The target was an SCP2 sterol-binding domain-containing protein from Actinomycetes, possibly just one domain of the full protein. Its binding site was a largely nonpolar patch of helix surface, bordered by loops carrying polar and positively charged side chains.

Target sequence: MTDIADELAGLDFAAVSPEEFAGIVKKASAKDIATIMQGDMRERVLAEVFGRMGRQFRPDAAGSLDALIRWKVTGEQETVYETRIADGTCTVTEGRSEADPRVTLVMGDAEFLKLVSGNGNPVTMFMTRKLKVAGDVGLASGLTRYFDIPKA

The starting design was a 93-residue helical minibinder: HHHLSEEEIEELLNRFEQLQEFFQEALNEYYDVEDDDEDDEEEYEELFEIMKEYARQMLEIIEILIENPGLDDDVIRYFEEFLEFLEAFLNSQ

Modelled complex:
């Protein structure tokens, strides 16, 4: 395990400062990320990062938005999370509900960490085939309006 | 205004894919600029302008393709969706 992979493995993703999170992910290679995104560690990281993203929700920016966003994060296996924005709140749940999402986003483990740490964005990720979108593309292209994601 | 031949469509699709590859290369360089102890705003600005130029060329191709009645509806829908992301990119600061 490299020094950067060791830092990632020990990181408290739920509590890390935005600046530290952005800096560490910016330094991480694809191999460093793949090293930690395995097994139980991957499940813990995803739960912590999705929980963090839910807490970064910006009610003021959402207005009357009512949308279910389905996130498919691909890696050693596909993991699904859903964010439900309604009534000025964002609820994050693990798993696929039976509801029809307004938009489905598909990306890899590395792309997900880059997106939520401010080392990427949905527009350029779509344009470079790192993000697949089904449904409301306008919601996908404006995704960062609704979450207070630090900029690297 | 005129219908494109199958060959003309294939040439535009190949060029679009090539532009995506060039855009990706510039984007990779953009994120690779060292941000440790140097303020190299000129390098960021240069790479961003390169990406904008590729994006403008992609936009030109999409505008031609989406008005062509010979394309499948699914292909037109894909490029209309791509156009939304392109416009978001070109309008960013």

All structures and effects on binding described here came from computational prediction, not from laboratory measurement.

The site centered on the target helix bearing V123, T124, F126, M127 and T128, with N119, G120, N121 and R129 in the flanking loops. V137, A140 and S141 lay on a neighboring helix, and K26 sat at the edge. The binder faced this surface with helices 1 and 3. Each round tested one mutation against the incumbent, meaning the best design up to that point.

Round 1 changed F to Y at position 89, in binder helix 3, and the variant was predicted to bind far less strongly than the incumbent. F89 had rested against the target's T124 and M127. The tyrosine instead hydrogen-bonded to N121, made a backbone hydrogen bond with S141, and lay against P122 and V123. The whole binder shifted, costing its Q20 the hydrogen bonds to the target's M127 backbone and R129, and pulling its F23 off T124. The added hydroxyl probably suited the original nonpolar seat poorly.

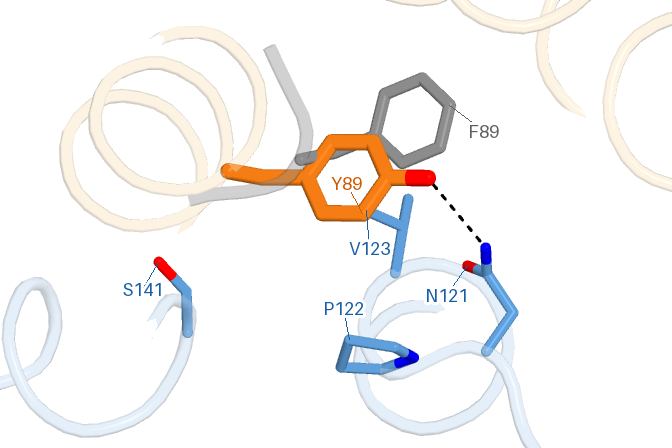
F to Y at position 89 near target N121, P122, V123 and S141, with the old binder laid onto the new pose, the old side chain gray, the new one orange and target residues blue. Only one of the repeated predictions is pictured each time, with dashes for its possible hydrogen bonds; only those that persist from model to model count as bonds in the text.

Round 2 tried K to I at position 52, in helix 2, after which the modelled complex showed severely impaired binding. K52 had made no steady contact with the target, yet the variant could not be placed with confidence. The contacts did not explain this, though losing a charged, helix-friendly residue may have disturbed the binder itself.

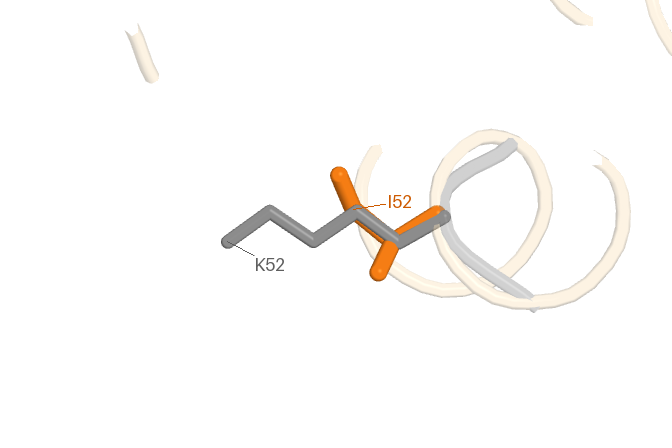
K to I at position 52, with the variant laid onto the earlier pose and no target residue near enough to draw.

Round 3 made L to I at position 27, in helix 1, and the variant was expected to lose much of its affinity. L27 had leaned on the target's T124, whereas the isoleucine version had no reliable docking arrangement. The two side chains are isomers, so shape was a likelier cause than hydrophobicity.

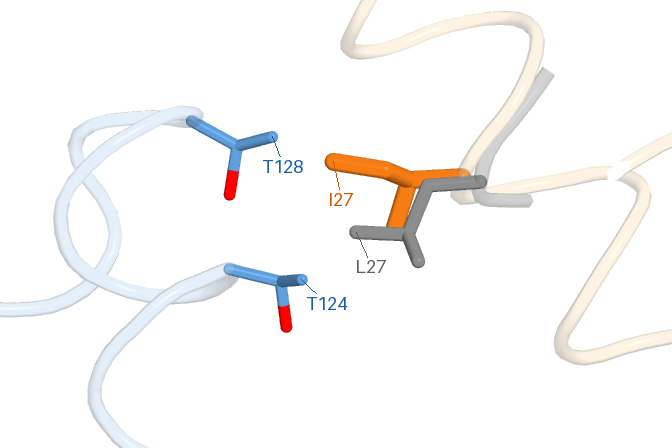
L to I at position 27 beside target T124 and T128, with the variant laid onto the earlier pose.

In round 4, E to I at position 84, in helix 3, strengthened predicted binding. The glutamate had lain against the target's V137, while the isoleucine only grazed V137, G138 and S141. Extra packing was therefore an unlikely explanation. More plausibly, it helped to remove a charge from beside a nonpolar patch, where a carboxylate gives up water with little in return. This variant became the incumbent.

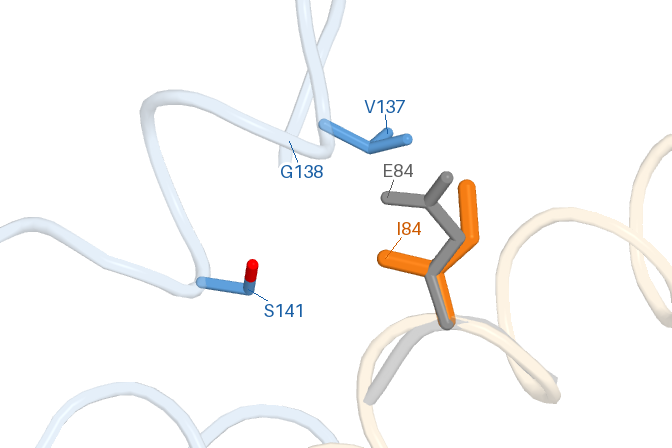
E to I at position 84, shown with target V137, G138 and S141.

Round 5 revisited F to Y at position 89, now with I84 present, and the prediction was a much worse binder. The tyrosine again traded the target's T124 and M127 for N121, P122, V123 and S141. The pose shifted as before, breaking the binder's Q20 hydrogen bonds and moving its F23 from T124 toward N121 and V123. The new polar contacts apparently could not pay for the disruption in either background.

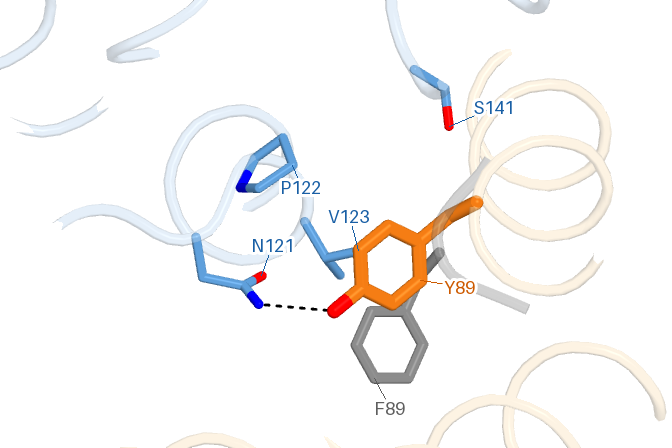
F to Y at position 89 with target N121, P122, V123 and S141, the old binder laid onto the new pose.

Round 6 tested D to R at position 35, in a binder loop, and the variant was computed to bind about as strongly as the incumbent. D35 had formed a salt bridge with the target's K26, while the arginine found no lasting partner. Exposed salt bridges often contribute little because water competes for both charges, which may be why the reversal was tolerated. The incumbent kept D35.

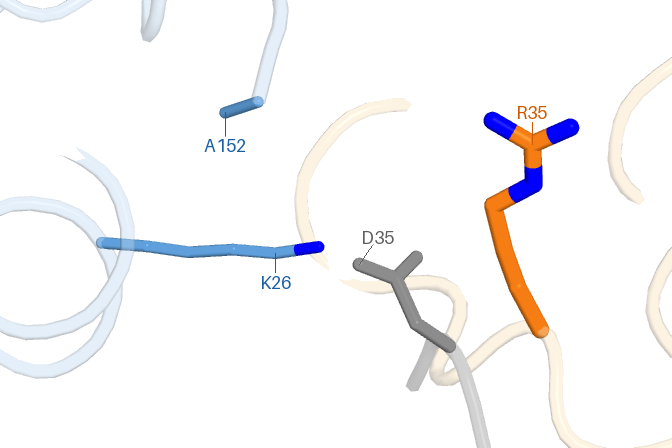
D to R at position 35, shown with target K26 and A152.

Following A to L at position 55 in round 7, predicted binding fell sharply. This helix 2 alanine had just brushed the target's M127. The leucine reached V123, but the pose shifted, and the binder lost both its Q20 hydrogen bonds and the contact between its F23 and the target's T124. The larger side chain probably did not fit behind the interface without moving its neighbors.

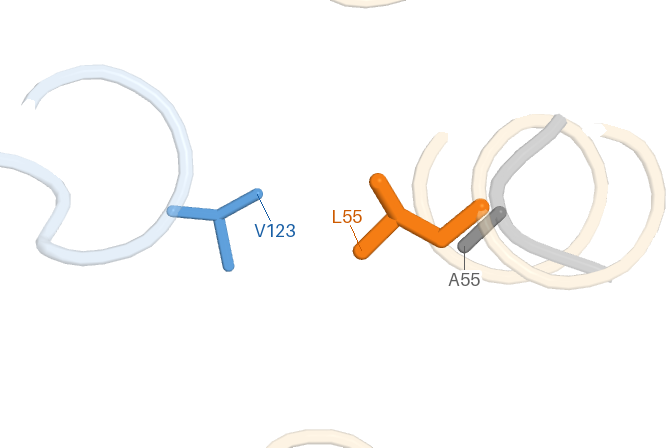
A to L at position 55 with target V123, the old binder laid onto the new pose.

Round 8 put F to L at position 89, and the variant was expected to lose a great deal of affinity. Leucine kept the contact with the target's M127 but not with T124. The binder's Q24 also lost a hydrogen bond to T128, and its A88 came away from V123. Taken with the tyrosine results, this suggested that the spot needed both the reach of a ring and a nonpolar tip.

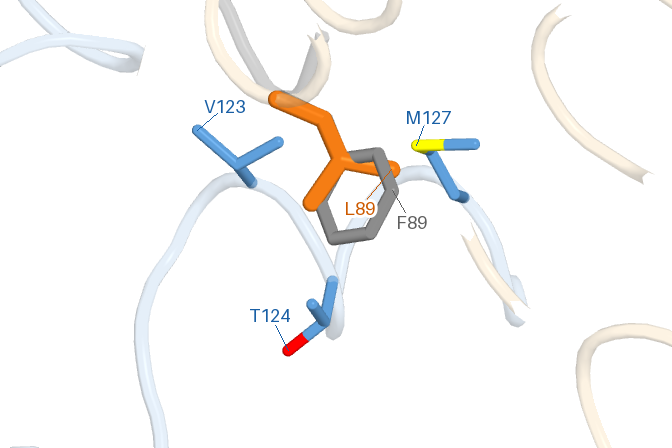
F to L at position 89, shown with target V123, T124 and M127.

In round 9, F to I at position 82, in helix 3, greatly weakened modelled binding. F82 had nestled against the target's F126 and M127, and without it no convincing complex emerged. Aromatic rings pair well with each other and with methionine sulfur, and a shorter, branched side chain probably could not replace that broad contact.

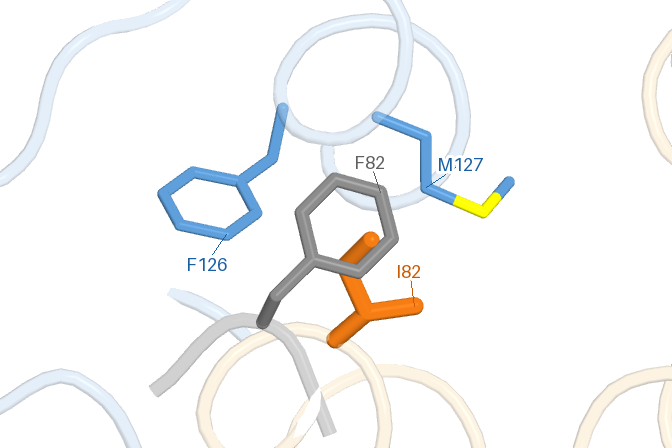
F to I at position 82, shown with target F126 and M127.

Round 10 was Y to L at position 30, in helix 1, and it came out as a probably neutral change in the prediction. Neither side chain engaged the target consistently, so there was presumably little to gain or lose. The mutation was not kept.

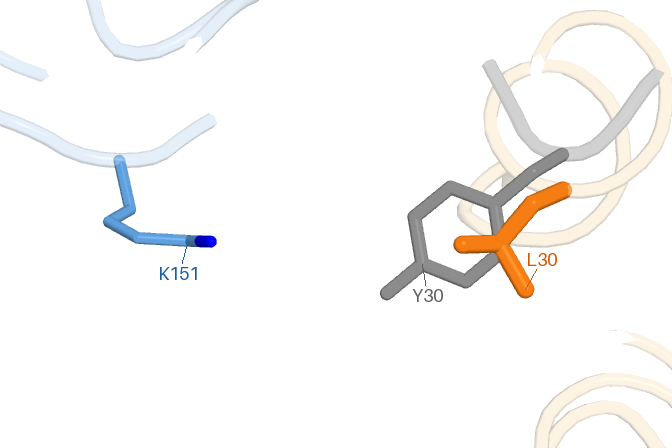
Y to L at position 30, shown with target K151.

Round 11 assessed Y to D at position 31, also in helix 1, and the variant was predicted to bind about as well as the incumbent. The tyrosine had rested on the target's N119, whereas the aspartate only skimmed N119 and K26. Tolerance of so different a residue suggested a wet, forgiving rim. Y31 stayed.

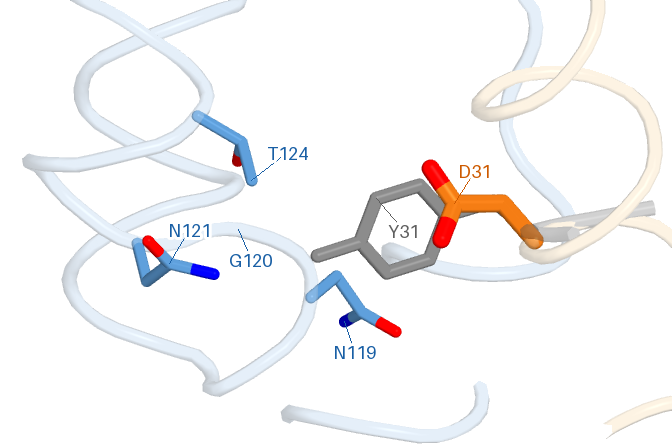
Y to D at position 31, shown with target N119, G120, N121 and T124.

Following F to Y at position 23 in round 12, the computed complex showed badly impaired binding. From helix 1, F23 had spanned the target's T124, M127 and T128. Tyrosine held on to M127 and T128 but lost T124, and the neighboring binder residue Q24 lost its hydrogen bond to T128. The hydroxyl probably needed room or a polar partner that this spot did not offer.

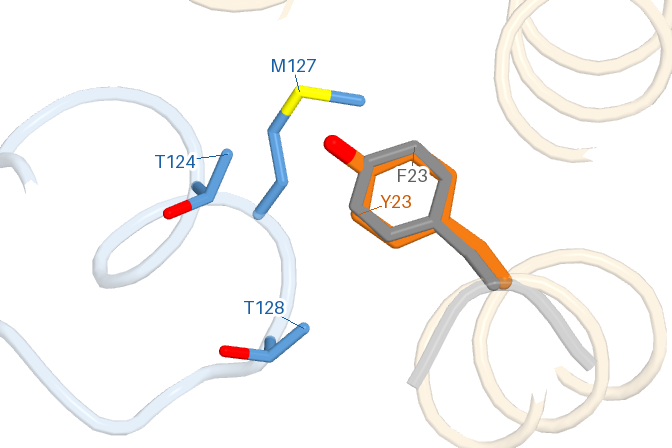
F to Y at position 23, shown with target T124, M127 and T128.

Round 13 tried L to V at position 27, and the variant was expected to gain affinity. Valine still sat against the target's T124, so the visible changes lay elsewhere. The binder's Y31 gained a hydrogen bond to N121, its Q20 settled against R129, and its F85 reached V133. In exchange, its Q24 lost the hydrogen bond to T128, D35 the salt bridge to K26, and A88 the contact with V123.

Valine and isoleucine both branch next to the backbone, so branching alone could not explain their opposite results. Perhaps the shorter valine let the helices settle together, while isoleucine's extra carbon got in the way. The variant, carrying V27 and I84, became the incumbent.

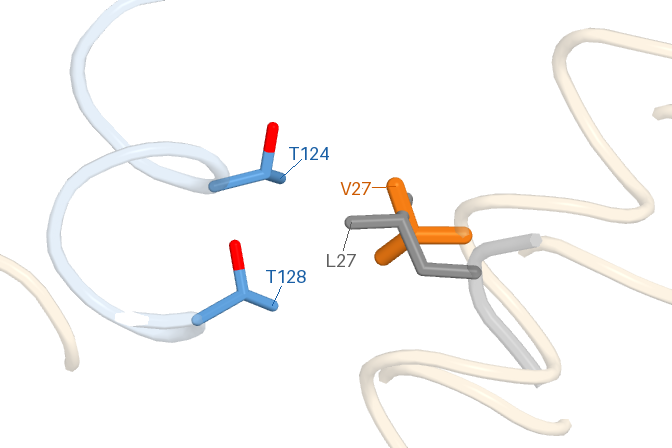
L to V at position 27, shown with target T124 and T128.

In round 14, M to R at position 58, in helix 2, weakened predicted binding by a wide margin. Both side chains made only glancing contact with the target's M127. The binder's E17 gained a salt bridge to R129, but its Q20 lost the hydrogen bond to that arginine and its F23 left T124. A charge so near the nonpolar center may have unsettled the surrounding packing.

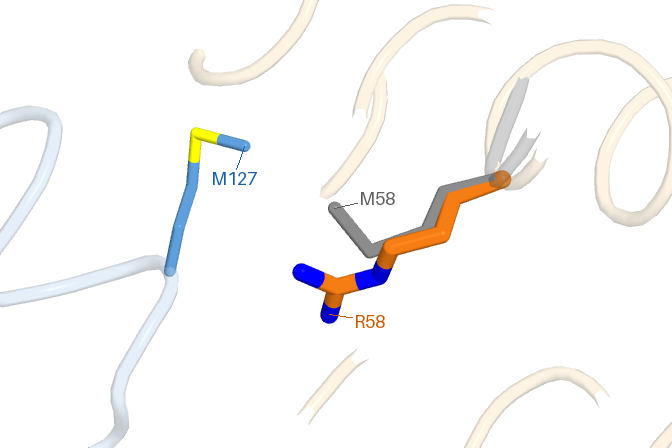
M to R at position 58, shown with target M127.

Round 15 returned to D to R at position 35, now with V27 present, and the prediction pointed to a neutral change. By then the aspartate lay only loosely against the target's K26 and A152, and the arginine merely grazed A152. This again suggested that the loop's charge mattered little, and the incumbent stood.

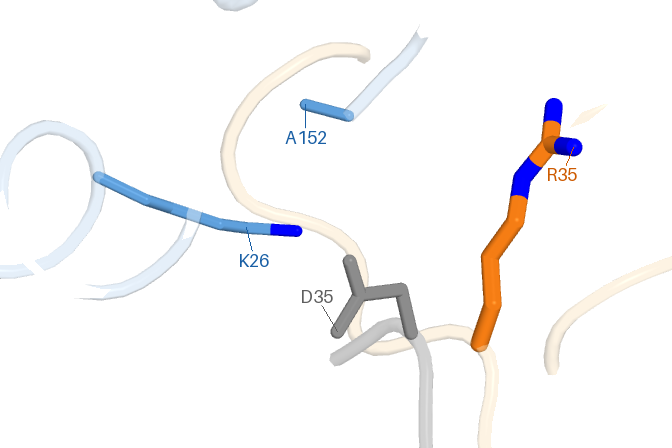
D to R at position 35 in the V27 background, shown with target K26 and A152.

Round 16 examined Q to H at position 20, in helix 1, and the variant was modelled as binding far less strongly than the incumbent. Like glutamine, histidine hydrogen-bonded to the target's M127 backbone and R129 and lay against R129. The binder even gained a salt bridge from E17 to R129, a contact from V27 to T128, and a hydrogen bond from Y44 to K26. However, its F23 lost T124. The contacts did not fully explain so large a drop, but the rigid ring may have kept its hydrogen bonds at the expense of nearby packing.

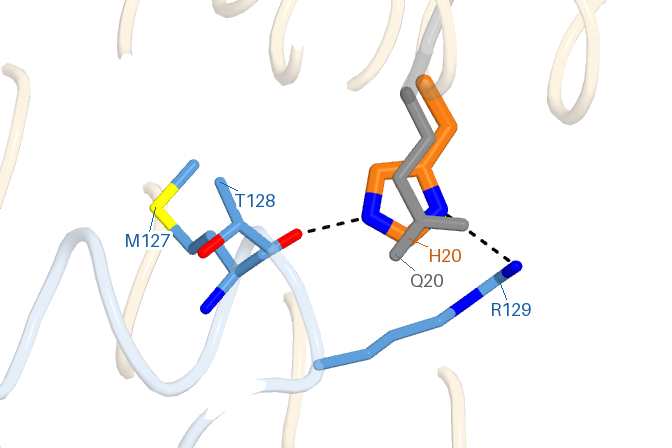
Q to H at position 20, shown with target M127, T128 and R129.

The best design overall was the round 13 variant, combining E to I at position 84 with L to V at position 27. It was predicted to bind better than the starting design, with a confidently modelled interface.

Final sequence: HHHLSEEEIEELLNRFEQLQEFFQEAVNEYYDVEDDDEDDEEEYEELFEIMKEYARQMLEIIEILIENPGLDDDVIRYFEEFLIFLEAFLNSQ

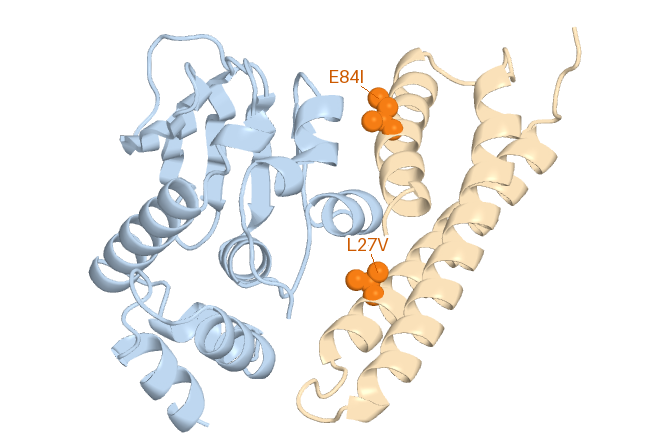
The whole final complex, with the target pale blue, the binder pale orange and the side chains that differ from the start as orange spheres.

For this target, the predictions favored a close-fitting nonpolar face around its M127, with phenylalanine at binder positions 23, 82 and 89. The binder's F85 and L86 completed that face but were never varied. Valine was preferred at binder position 27 against the target's T124, isoleucine over glutamate at 84 beside V137, and glutamine over histidine at 20, bridging the M127 backbone and R129. Binder positions 30, 31 and 35 tolerated the substitutions tried.

The predictions argued against hydroxyls on the rings at binder positions 23 and 89, aliphatic replacements at 82 and 89, and isoleucine at 27 or 52. They also disfavored extra bulk at 55 and a positive charge at 58. The most consistent warning sign was the binder's residue 23 leaving the target's T124, which accompanied a large predicted loss every time, even when new hydrogen bonds or salt bridges appeared elsewhere.